Researcher: What surface does the binder cover? The target is a tautomerase family protein from Actinomycetes, possibly just one domain of it, and the binder is a nanobody.

Target sequence: MPIYTCTTTAQGTLRAGAKGDLAAEITRLHAEIKHVPPAYVNVVFSELPQDSVYVGGAPGSPLLIGGWAHRGHPQ

Starting nanobody: QVQLQESGGGLVQAGGSLRLSCAASGSISDAYMLTWYRQAPGKQREWVATMLGRRFKNYASSVEGRFTLSRDNAKNTVYLQMNSLKPEDTAVYYCNLYIDGRNYWGQGTQVTVSS

This is the structural model for those sequences.
């Protein structure tokens, strides 16, 4: 049962509509790539202070998707 | 291994428009999360906009309504259309692709907005 965690900071707060769009796109992409029903995909959102997210040792993106394990193959 | 190259920067008068391109060396899919950042001299890197898939696009409040993301998968290119440019938009603009826990960065393209 895949669980994707979408972490944002205060600078990147997602409006409710944007959260729905992101969850839908993550669900569609995972289901298409893994050939599983969309009902198996879980998406969880959390917000952290800006100083709590770093990527590559620098202040991080306002959006980080944990569990996004696609190998980077173009489709 | 994906290599990215930004282009389309330059000098423009305030109120003008530019379109930045981020071209990838290989095919990219809508499973890549693409982000534009910018960095002005002496400042921290600032998030500008992010897209994933067909529907998800999110913009920094400072650029919303003025900047638009789009994608041309046949050309392996993502665009940032920048309208109503202001001097405070002056920066080096970087594209980033994220997938499988890996980040890929371009070298950046300079945008300079004169008043």

Modeller: It covers a helix, a strand and nearby loops. Target Leu14, Leu22, Leu29, Leu63 and Ile65 offer hydrophobic surface, bordered by charged Asp21, Glu25 and Arg28. The binder's CDR2 loop lies along the helix, CDR1 reaches Leu29 and the strand, CDR3 meets target residues 69 to 72, and the framework touches the loop around Ser61. Numbering is sequential along each chain, with no antibody scheme. All the structures and outcomes here are predicted, and none is measured.

Researcher: In CDR2, Arg54 hydrogen-bonds through its backbone to target Glu25 and rests against the like-charged Arg28. What does Arg54→Gln do?

Modeller: The modelled interaction stays about the same, so the start remains the running best. Gln54 keeps the backbone bond and leaves Arg28, while binder Ile99 loses target Gly72. Relief from repulsion may be offset by lost packing.

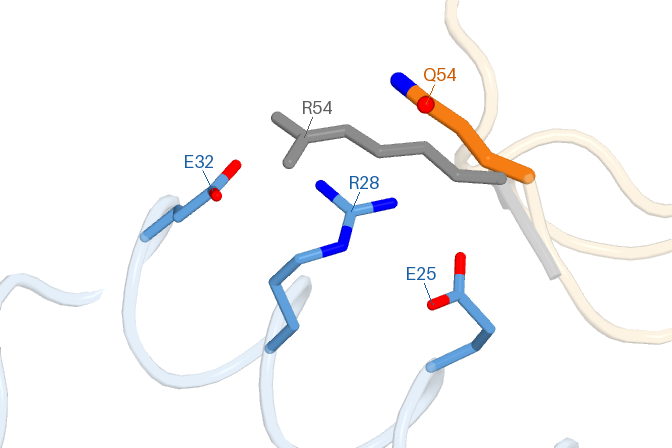
Arg54→Gln near target Glu25, Arg28 and Glu32, with the old side chain gray, the new one orange and target residues blue. Each close-up shows one of several predicted models, with close polar atoms joined by dashes; a bond that most other predictions lack is treated as absent in the text.

Researcher: Its neighbour Gly53 only grazes target Glu25, Arg28 and Leu29. How about Gly53→Phe?

Modeller: That is predicted to diminish binding sharply, and no reliable pose emerges. The loop probably runs too close to the helix to fit a ring here.

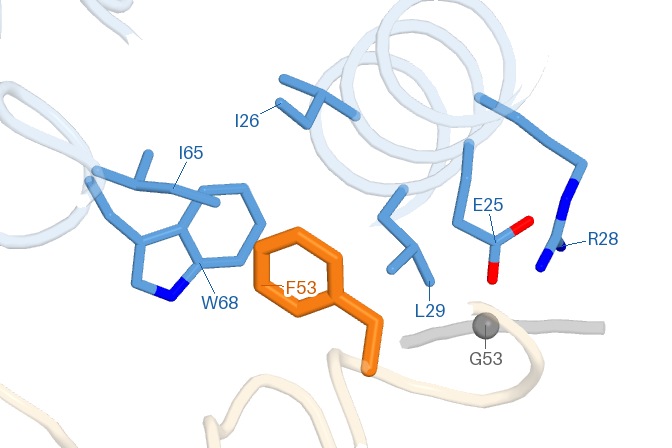
Gly53→Phe among target Glu25, Ile26, Arg28, Leu29, Ile65 and Trp68.

Researcher: Arg55, also in CDR2, lies against target Asp21 and Glu25. What happens with Arg55→Lys?

Modeller: Predicted binding is essentially unchanged, and the edit is not kept. Lys55 touches the same two acids, and binder Tyr98 gains contact with target Trp68. Either long, positive side chain seems to suit this spot.

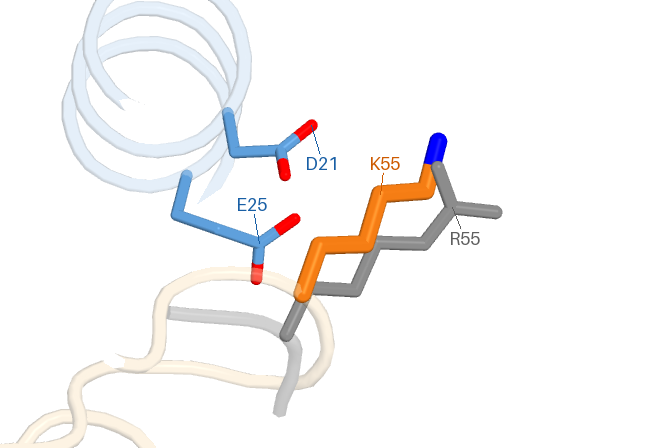
Arg55→Lys beside target Asp21 and Glu25.

Researcher: Further along CDR2, Asn58 packs against target Leu14. And Asn58→Gly?

Modeller: The modelled interaction gets stronger, making this mutant the running best. Gly58 hardly reaches Leu14, and the pose shifts. In the framework, Tyr37 gains target Pro62, Gln44 gains Gly60, and Arg45 forms a backbone-to-backbone hydrogen bond with Ser61. CDR1 gives up Ala31's contact with Leu29 and Asp30's salt bridge to Arg28, but Asp30 also escapes the like-charged Glu25. Removing the side chain plausibly lets the framework settle against the target loop.

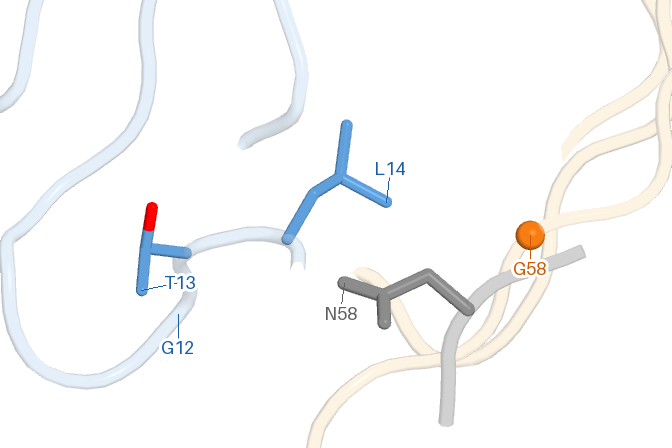
Asn58→Gly next to target Gly12, Thr13 and Leu14.

Researcher: In that pose, Arg55 lies against target Glu25 and the like-charged Arg28, with a backbone hydrogen bond to Glu25. What about Arg55→Asp?

Modeller: The modelled interaction gets much weaker, with no dependable pose. Since lysine was tolerated earlier, the likely trouble is a short, negative side chain near Glu25, whatever attraction Arg28 might offer.

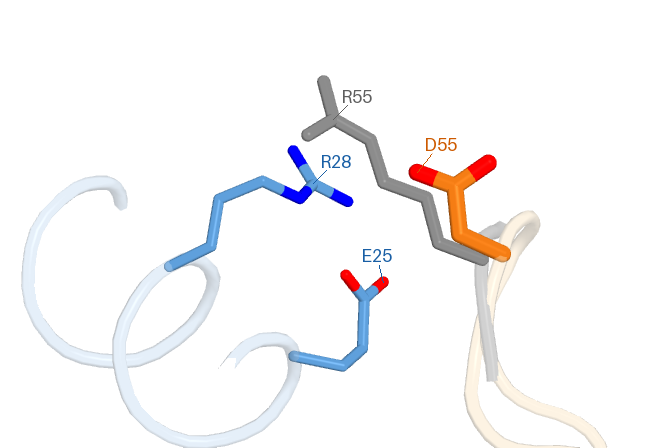
Arg55→Asp laid onto the earlier design's pose, with target Glu25 and Arg28.

Researcher: Take Arg54→Ile together with Tyr98→Lys. Arg54 still bonds to target Glu25 near Arg28, while Tyr98, in CDR3, packs on target Trp68 and hydrogen-bonds to its backbone.

Modeller: The pair is predicted to diminish binding greatly. The binder adopts a different pose, with Ile54 just brushing target Pro62 and Leu63, and Lys98 brushing Asp21. Losing the aromatic contact with Trp68 could matter, but the two edits cannot be separated.

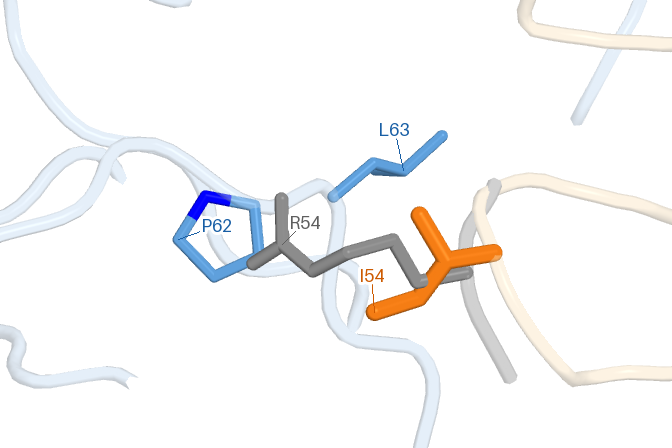
Arg54→Ile near target Pro62 and Leu63, with the old binder laid onto the new pose.

Researcher: Gly58 has only a faint contact with target Leu14. How does Gly58→Leu fare?

Modeller: The modelled interaction gets far weaker. Leu58 does pack against Leu14, but binder Thr50 loses target Leu63, and both Leu52's packing and Arg54's backbone bond to Glu25 disappear. As glycine also outperforms asparagine, a side chain here probably props the binder away from the target.

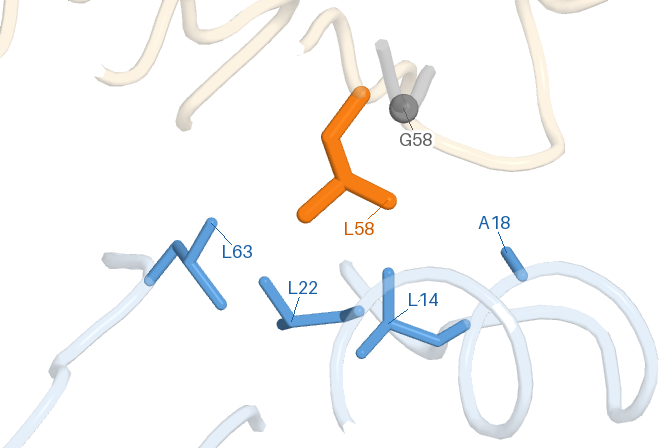
Gly58→Leu with target Leu14, Ala18, Leu22 and Leu63.

Researcher: Gly53 now sits lightly against target Glu25 and Leu29. What does Gly53→Lys give?

Modeller: It is predicted to diminish binding severely. Lys53 packs against Leu29 and binder Tyr32 gains target Trp68, but three hydrogen bonds go: those from the backbones of Arg54 and Arg55 to Glu25, and Trp47's to the backbone of target Gly12. As with phenylalanine, lack of room is the likely cause.

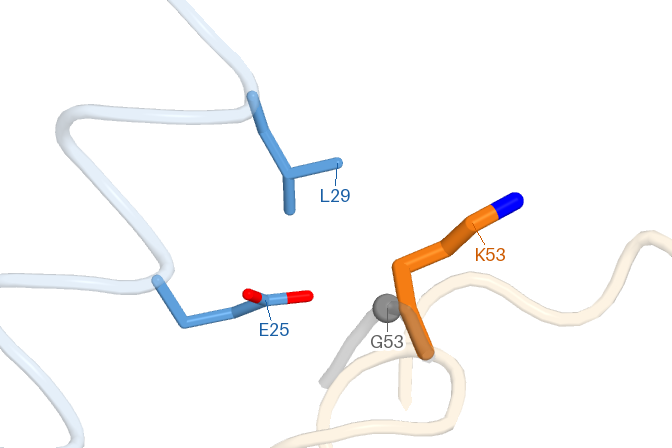
Gly53→Lys beside target Glu25 and Leu29.

Researcher: Thr50, at the start of CDR2, rests on target Leu63. What about Thr50→Phe?

Modeller: Here the modelled interaction gets weaker. Phe50 reaches target Leu22 as well as Leu63, yet Leu52 comes off Glu25, and binder residues 54 and 55 lose their backbone bonds to it. The ring suits the hydrophobic surface chemically but seems to displace the loop.

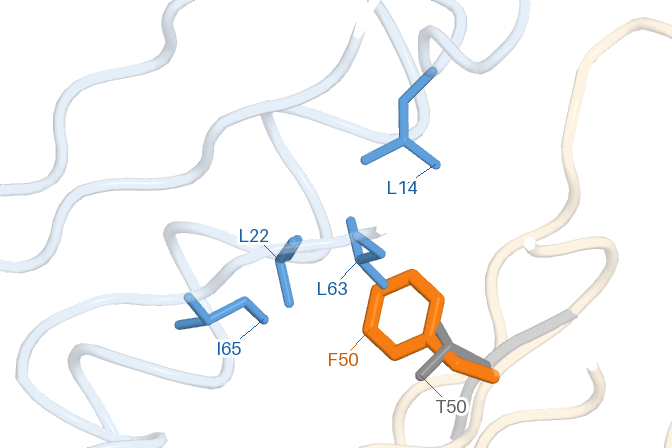
Thr50→Phe among target Leu14, Leu22, Leu63 and Ile65.

Researcher: Suppose Ala31→Asp in CDR1 comes with Tyr98→Lys. Ala31 skims target Ile33, Trp68 and Gly72, and Tyr98 has its packing and hydrogen bond with Trp68.

Modeller: Together they are predicted to diminish binding. Asp31 lies against target Leu29, and Lys98 scarcely touches Trp68. Binder Met33 gains Trp68, while Trp47 loses its bond to Gly12. An acid against leucine and the missing tyrosine ring are both plausible costs, though neither is isolated.

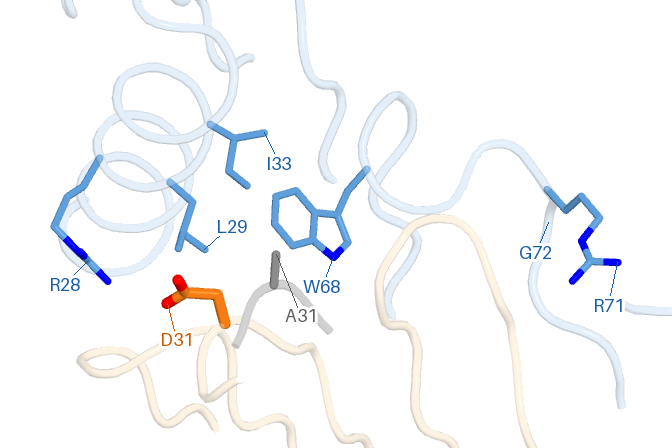
Ala31→Asp with target Arg28, Leu29, Ile33, Trp68, Arg71 and Gly72.

Researcher: In CDR3, Asp100 makes only slight contact with target His70 and Arg71. How does Asp100→Ile do?

Modeller: The modelled interaction gets weaker, although Ile100 packs against target His73. The contacts do not explain this well; an acid may simply suit the neighbourhood of Arg71 better.

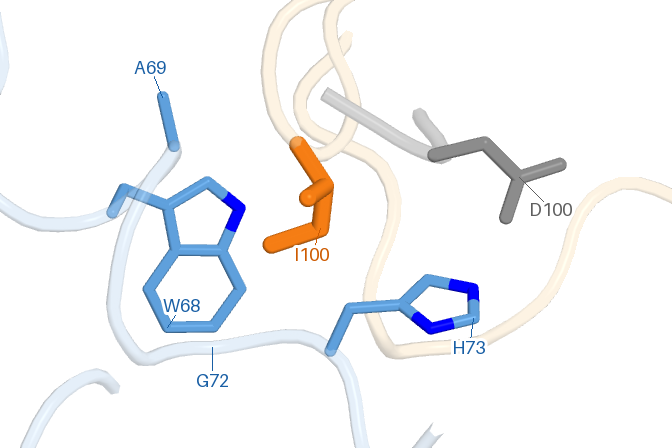
Asp100→Ile near target Trp68, Ala69, Gly72 and His73, with the old binder laid onto the new pose.

Researcher: Leu52 in CDR2 packs against target Glu25, Ile26, Leu29 and Trp68, and Arg55 contacts Glu25 and Arg28. What follows from Leu52→Glu with Arg55→Thr?

Modeller: This mutant is predicted to diminish binding drastically, and it has no trustworthy pose. It puts an acid into a largely hydrophobic site beside Glu25 and removes a nearby positive charge. Either change might be responsible.

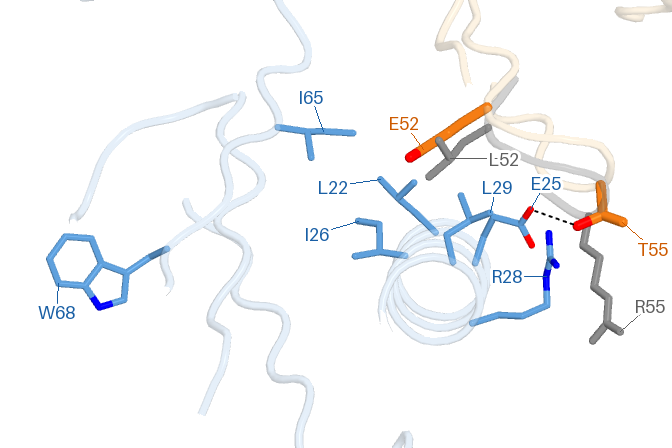
Leu52→Glu and Arg55→Thr with target Leu22, Glu25, Ile26, Arg28, Leu29, Ile65 and Trp68.

Researcher: And Ala31→Val with Gly53→Asn? Both old residues make only glancing contacts, Ala31 with target Ile33, Trp68 and Gly72, and Gly53 with Glu25 and Leu29.

Modeller: The modelled interaction gets much weaker. Val31 packs against target Ile33 and Asn53 against Leu29, but the same three hydrogen bonds vanish as with Gly53→Lys. That resemblance suggests crowding at position 53, without clearing the valine.

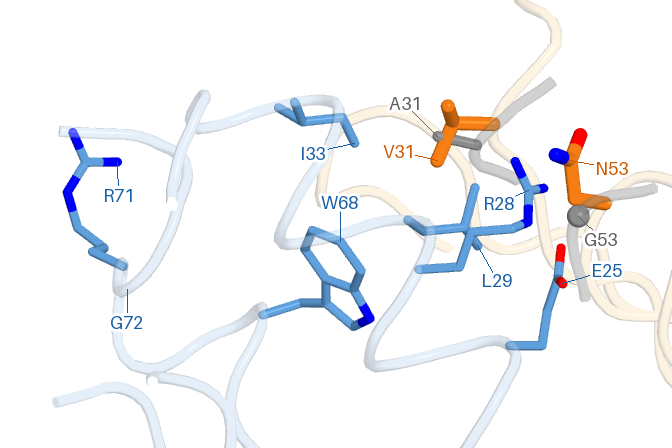
Ala31→Val and Gly53→Asn with target Glu25, Arg28, Leu29, Ile33, Trp68, Arg71 and Gly72.

Researcher: What does Leu52→Phe do, given the leucine's contacts with target Glu25, Ile26, Leu29 and Trp68?

Modeller: It is predicted to boost binding, and it joins Gly58 in the running best. Phe52 keeps all four contacts and adds target Leu22 and Ile65. The larger ring apparently fills the hydrophobic space between helix and strand more completely.

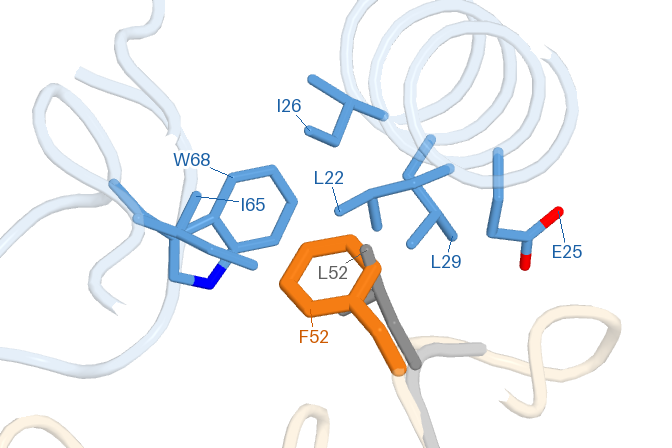
Leu52→Phe among target Leu22, Glu25, Ile26, Leu29, Ile65 and Trp68.

Researcher: Met33 in CDR1 lies on target Leu63 and Ile65. What comes of Met33→Tyr?

Modeller: The modelled interaction gets weaker. Tyr33 hydrogen-bonds to the backbones of Leu63 and Ile65 and packs against Ile65 and Trp68. However, Phe52 loses Glu25 and Leu29, and Trp47 loses its bond to Gly12. The rigid ring probably disturbs a fit that flexible methionine allows.

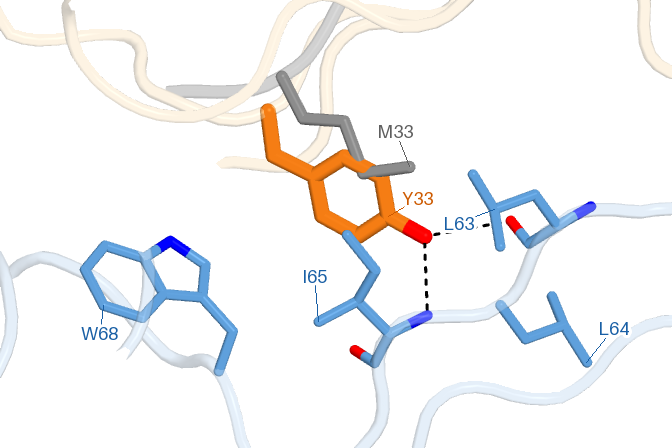
Met33→Tyr beside target Leu63, Leu64, Ile65 and Trp68.

Researcher: Consider Thr50→Val with Arg54→Thr. Thr50 rests on target Leu63, and Arg54 has its backbone bond to Glu25, the like-charged Arg28 nearby, and now a salt bridge with target Glu32.

Modeller: The modelled interaction gets stronger, and both edits enter the running best. Val50 only brushes Leu63. Thr54 gives up the salt bridge, keeps the backbone bond and hydrogen-bonds to Arg28. Exchanging repulsion for a hydrogen bond may help, but glutamine showed no gain from merely removing the charge, and valine could deserve some or all of the credit.

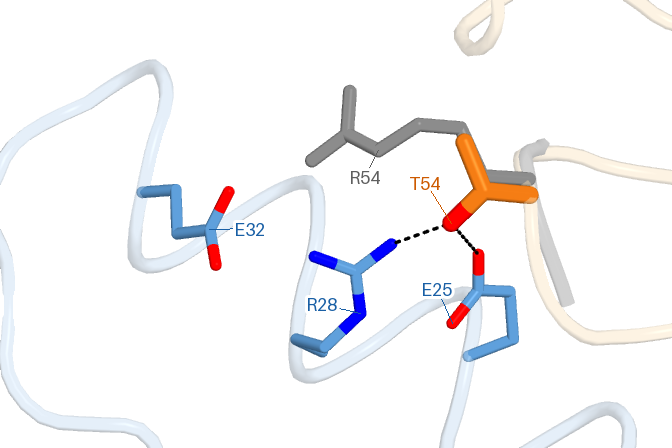
Arg54→Thr near target Glu25, Arg28 and Glu32.

Researcher: Phe52 contacts target Leu22, Glu25, Ile26, Leu29, Ile65 and Trp68. How about Phe52→His?

Modeller: That is predicted to diminish binding steeply. His52 keeps the helix contacts but loses Ile65 and Trp68. Elsewhere, binder Tyr37 bonds to the backbone of target Leu63, Val50 packs against Leu63, and Tyr98 reaches Ile65, without making up the loss. A smaller, polar ring seems poorly suited to this hydrophobic site.

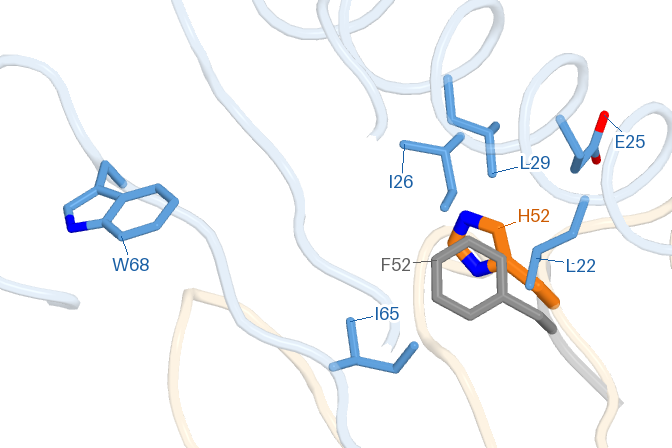
Phe52→His among target Leu22, Glu25, Ile26, Leu29, Ile65 and Trp68.

Researcher: What if Phe52→His is paired with Asp100→Asn? Phe52 spans helix and strand, and in the running best Asp100 forms a salt bridge with target Arg71.

Modeller: The modelled interaction again gets far weaker. His52 touches only the helix, and Asn100 loses the bridge, just grazing His70. Tyr37 and Val50 gain target Leu63 as before, while Tyr98 leaves Trp68. Histidine alone causes a large drop, so the asparagine's share is unclear.

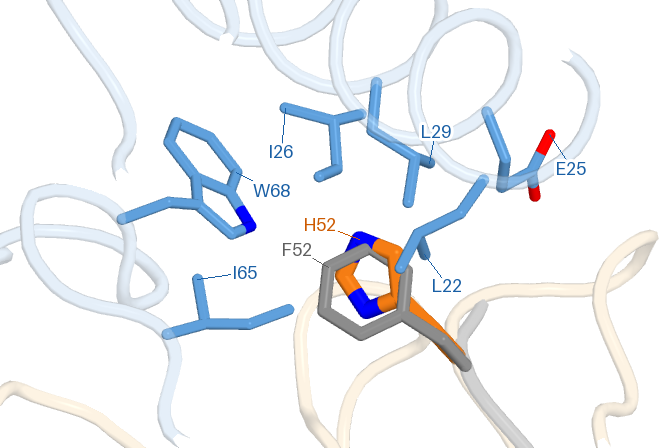
Phe52→His in the double mutant, with target Leu22, Glu25, Ile26, Leu29, Ile65 and Trp68.

Researcher: Ile99 in CDR3 has no consistent contact with the target. What does Ile99→Ala do?

Modeller: Predicted binding hardly changes, and the running best stands. Ala99 has no lasting contact either; Val50 gains target Leu63 and Tyr98 loses Trp68. This side chain appears to contribute little to the interface.

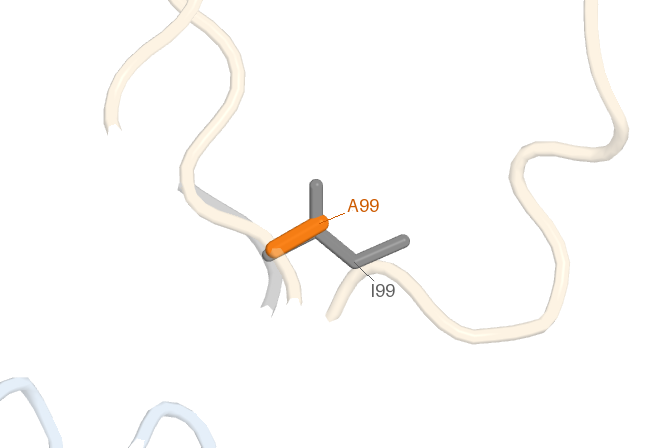
Ile99→Ala, with no target residue close enough to be drawn.

Researcher: Which design comes out best overall?

Modeller: The one carrying Thr50→Val, Leu52→Phe, Arg54→Thr and Asn58→Gly. Its modelled interaction is far stronger than the start's, and its interface is predicted with confidence.

Final nanobody: QVQLQESGGGLVQAGGSLRLSCAASGSISDAYMLTWYRQAPGKQREWVAVMFGTRFKGYASSVEGRFTLSRDNAKNTVYLQMNSLKPEDTAVYYCNLYIDGRNYWGQGTQVTVSS

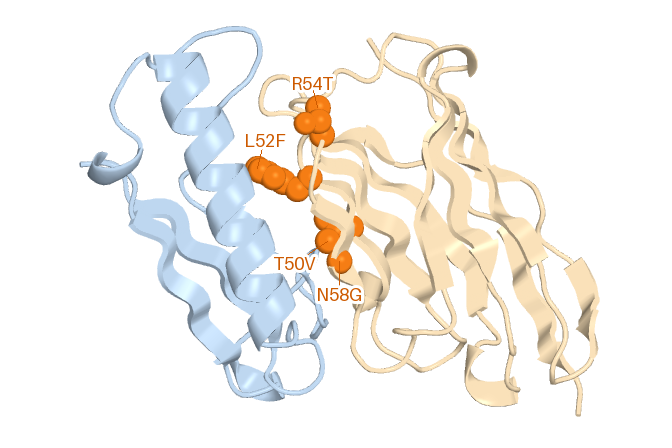
The whole final complex, with the target pale blue, the binder pale orange and side chains that differ from the start as orange spheres.

Researcher: So what does this target want from a binder?

Modeller: The predictions favor a large hydrophobic ring at binder position 52, spanning the target's helix and strand, with room around it: glycine at 53 and 58, a small residue at 50, and methionine over tyrosine at 33. The backbones of residues 54 and 55 hold target Glu25. Threonine at 54, seen only alongside Val50, bonds to Arg28, while 55 suits a long, positive side chain. Phe56 covers the helix around Leu22.

Beyond CDR2, the favored design keeps Tyr98 against target Trp68 and an acid at 100 near Arg71. Framework Tyr37, Gln44, Arg45 and Trp47 hold the target loop around Ser61, and Glu64 pairs with target Arg15, though these positions are never varied.

The predictions disfavor histidine at 52, an acid at 55, and added bulk at 33, 50, 53 or 58. Such bulk often makes a new local contact while breaking the hydrogen bonds that appear to seat the binder.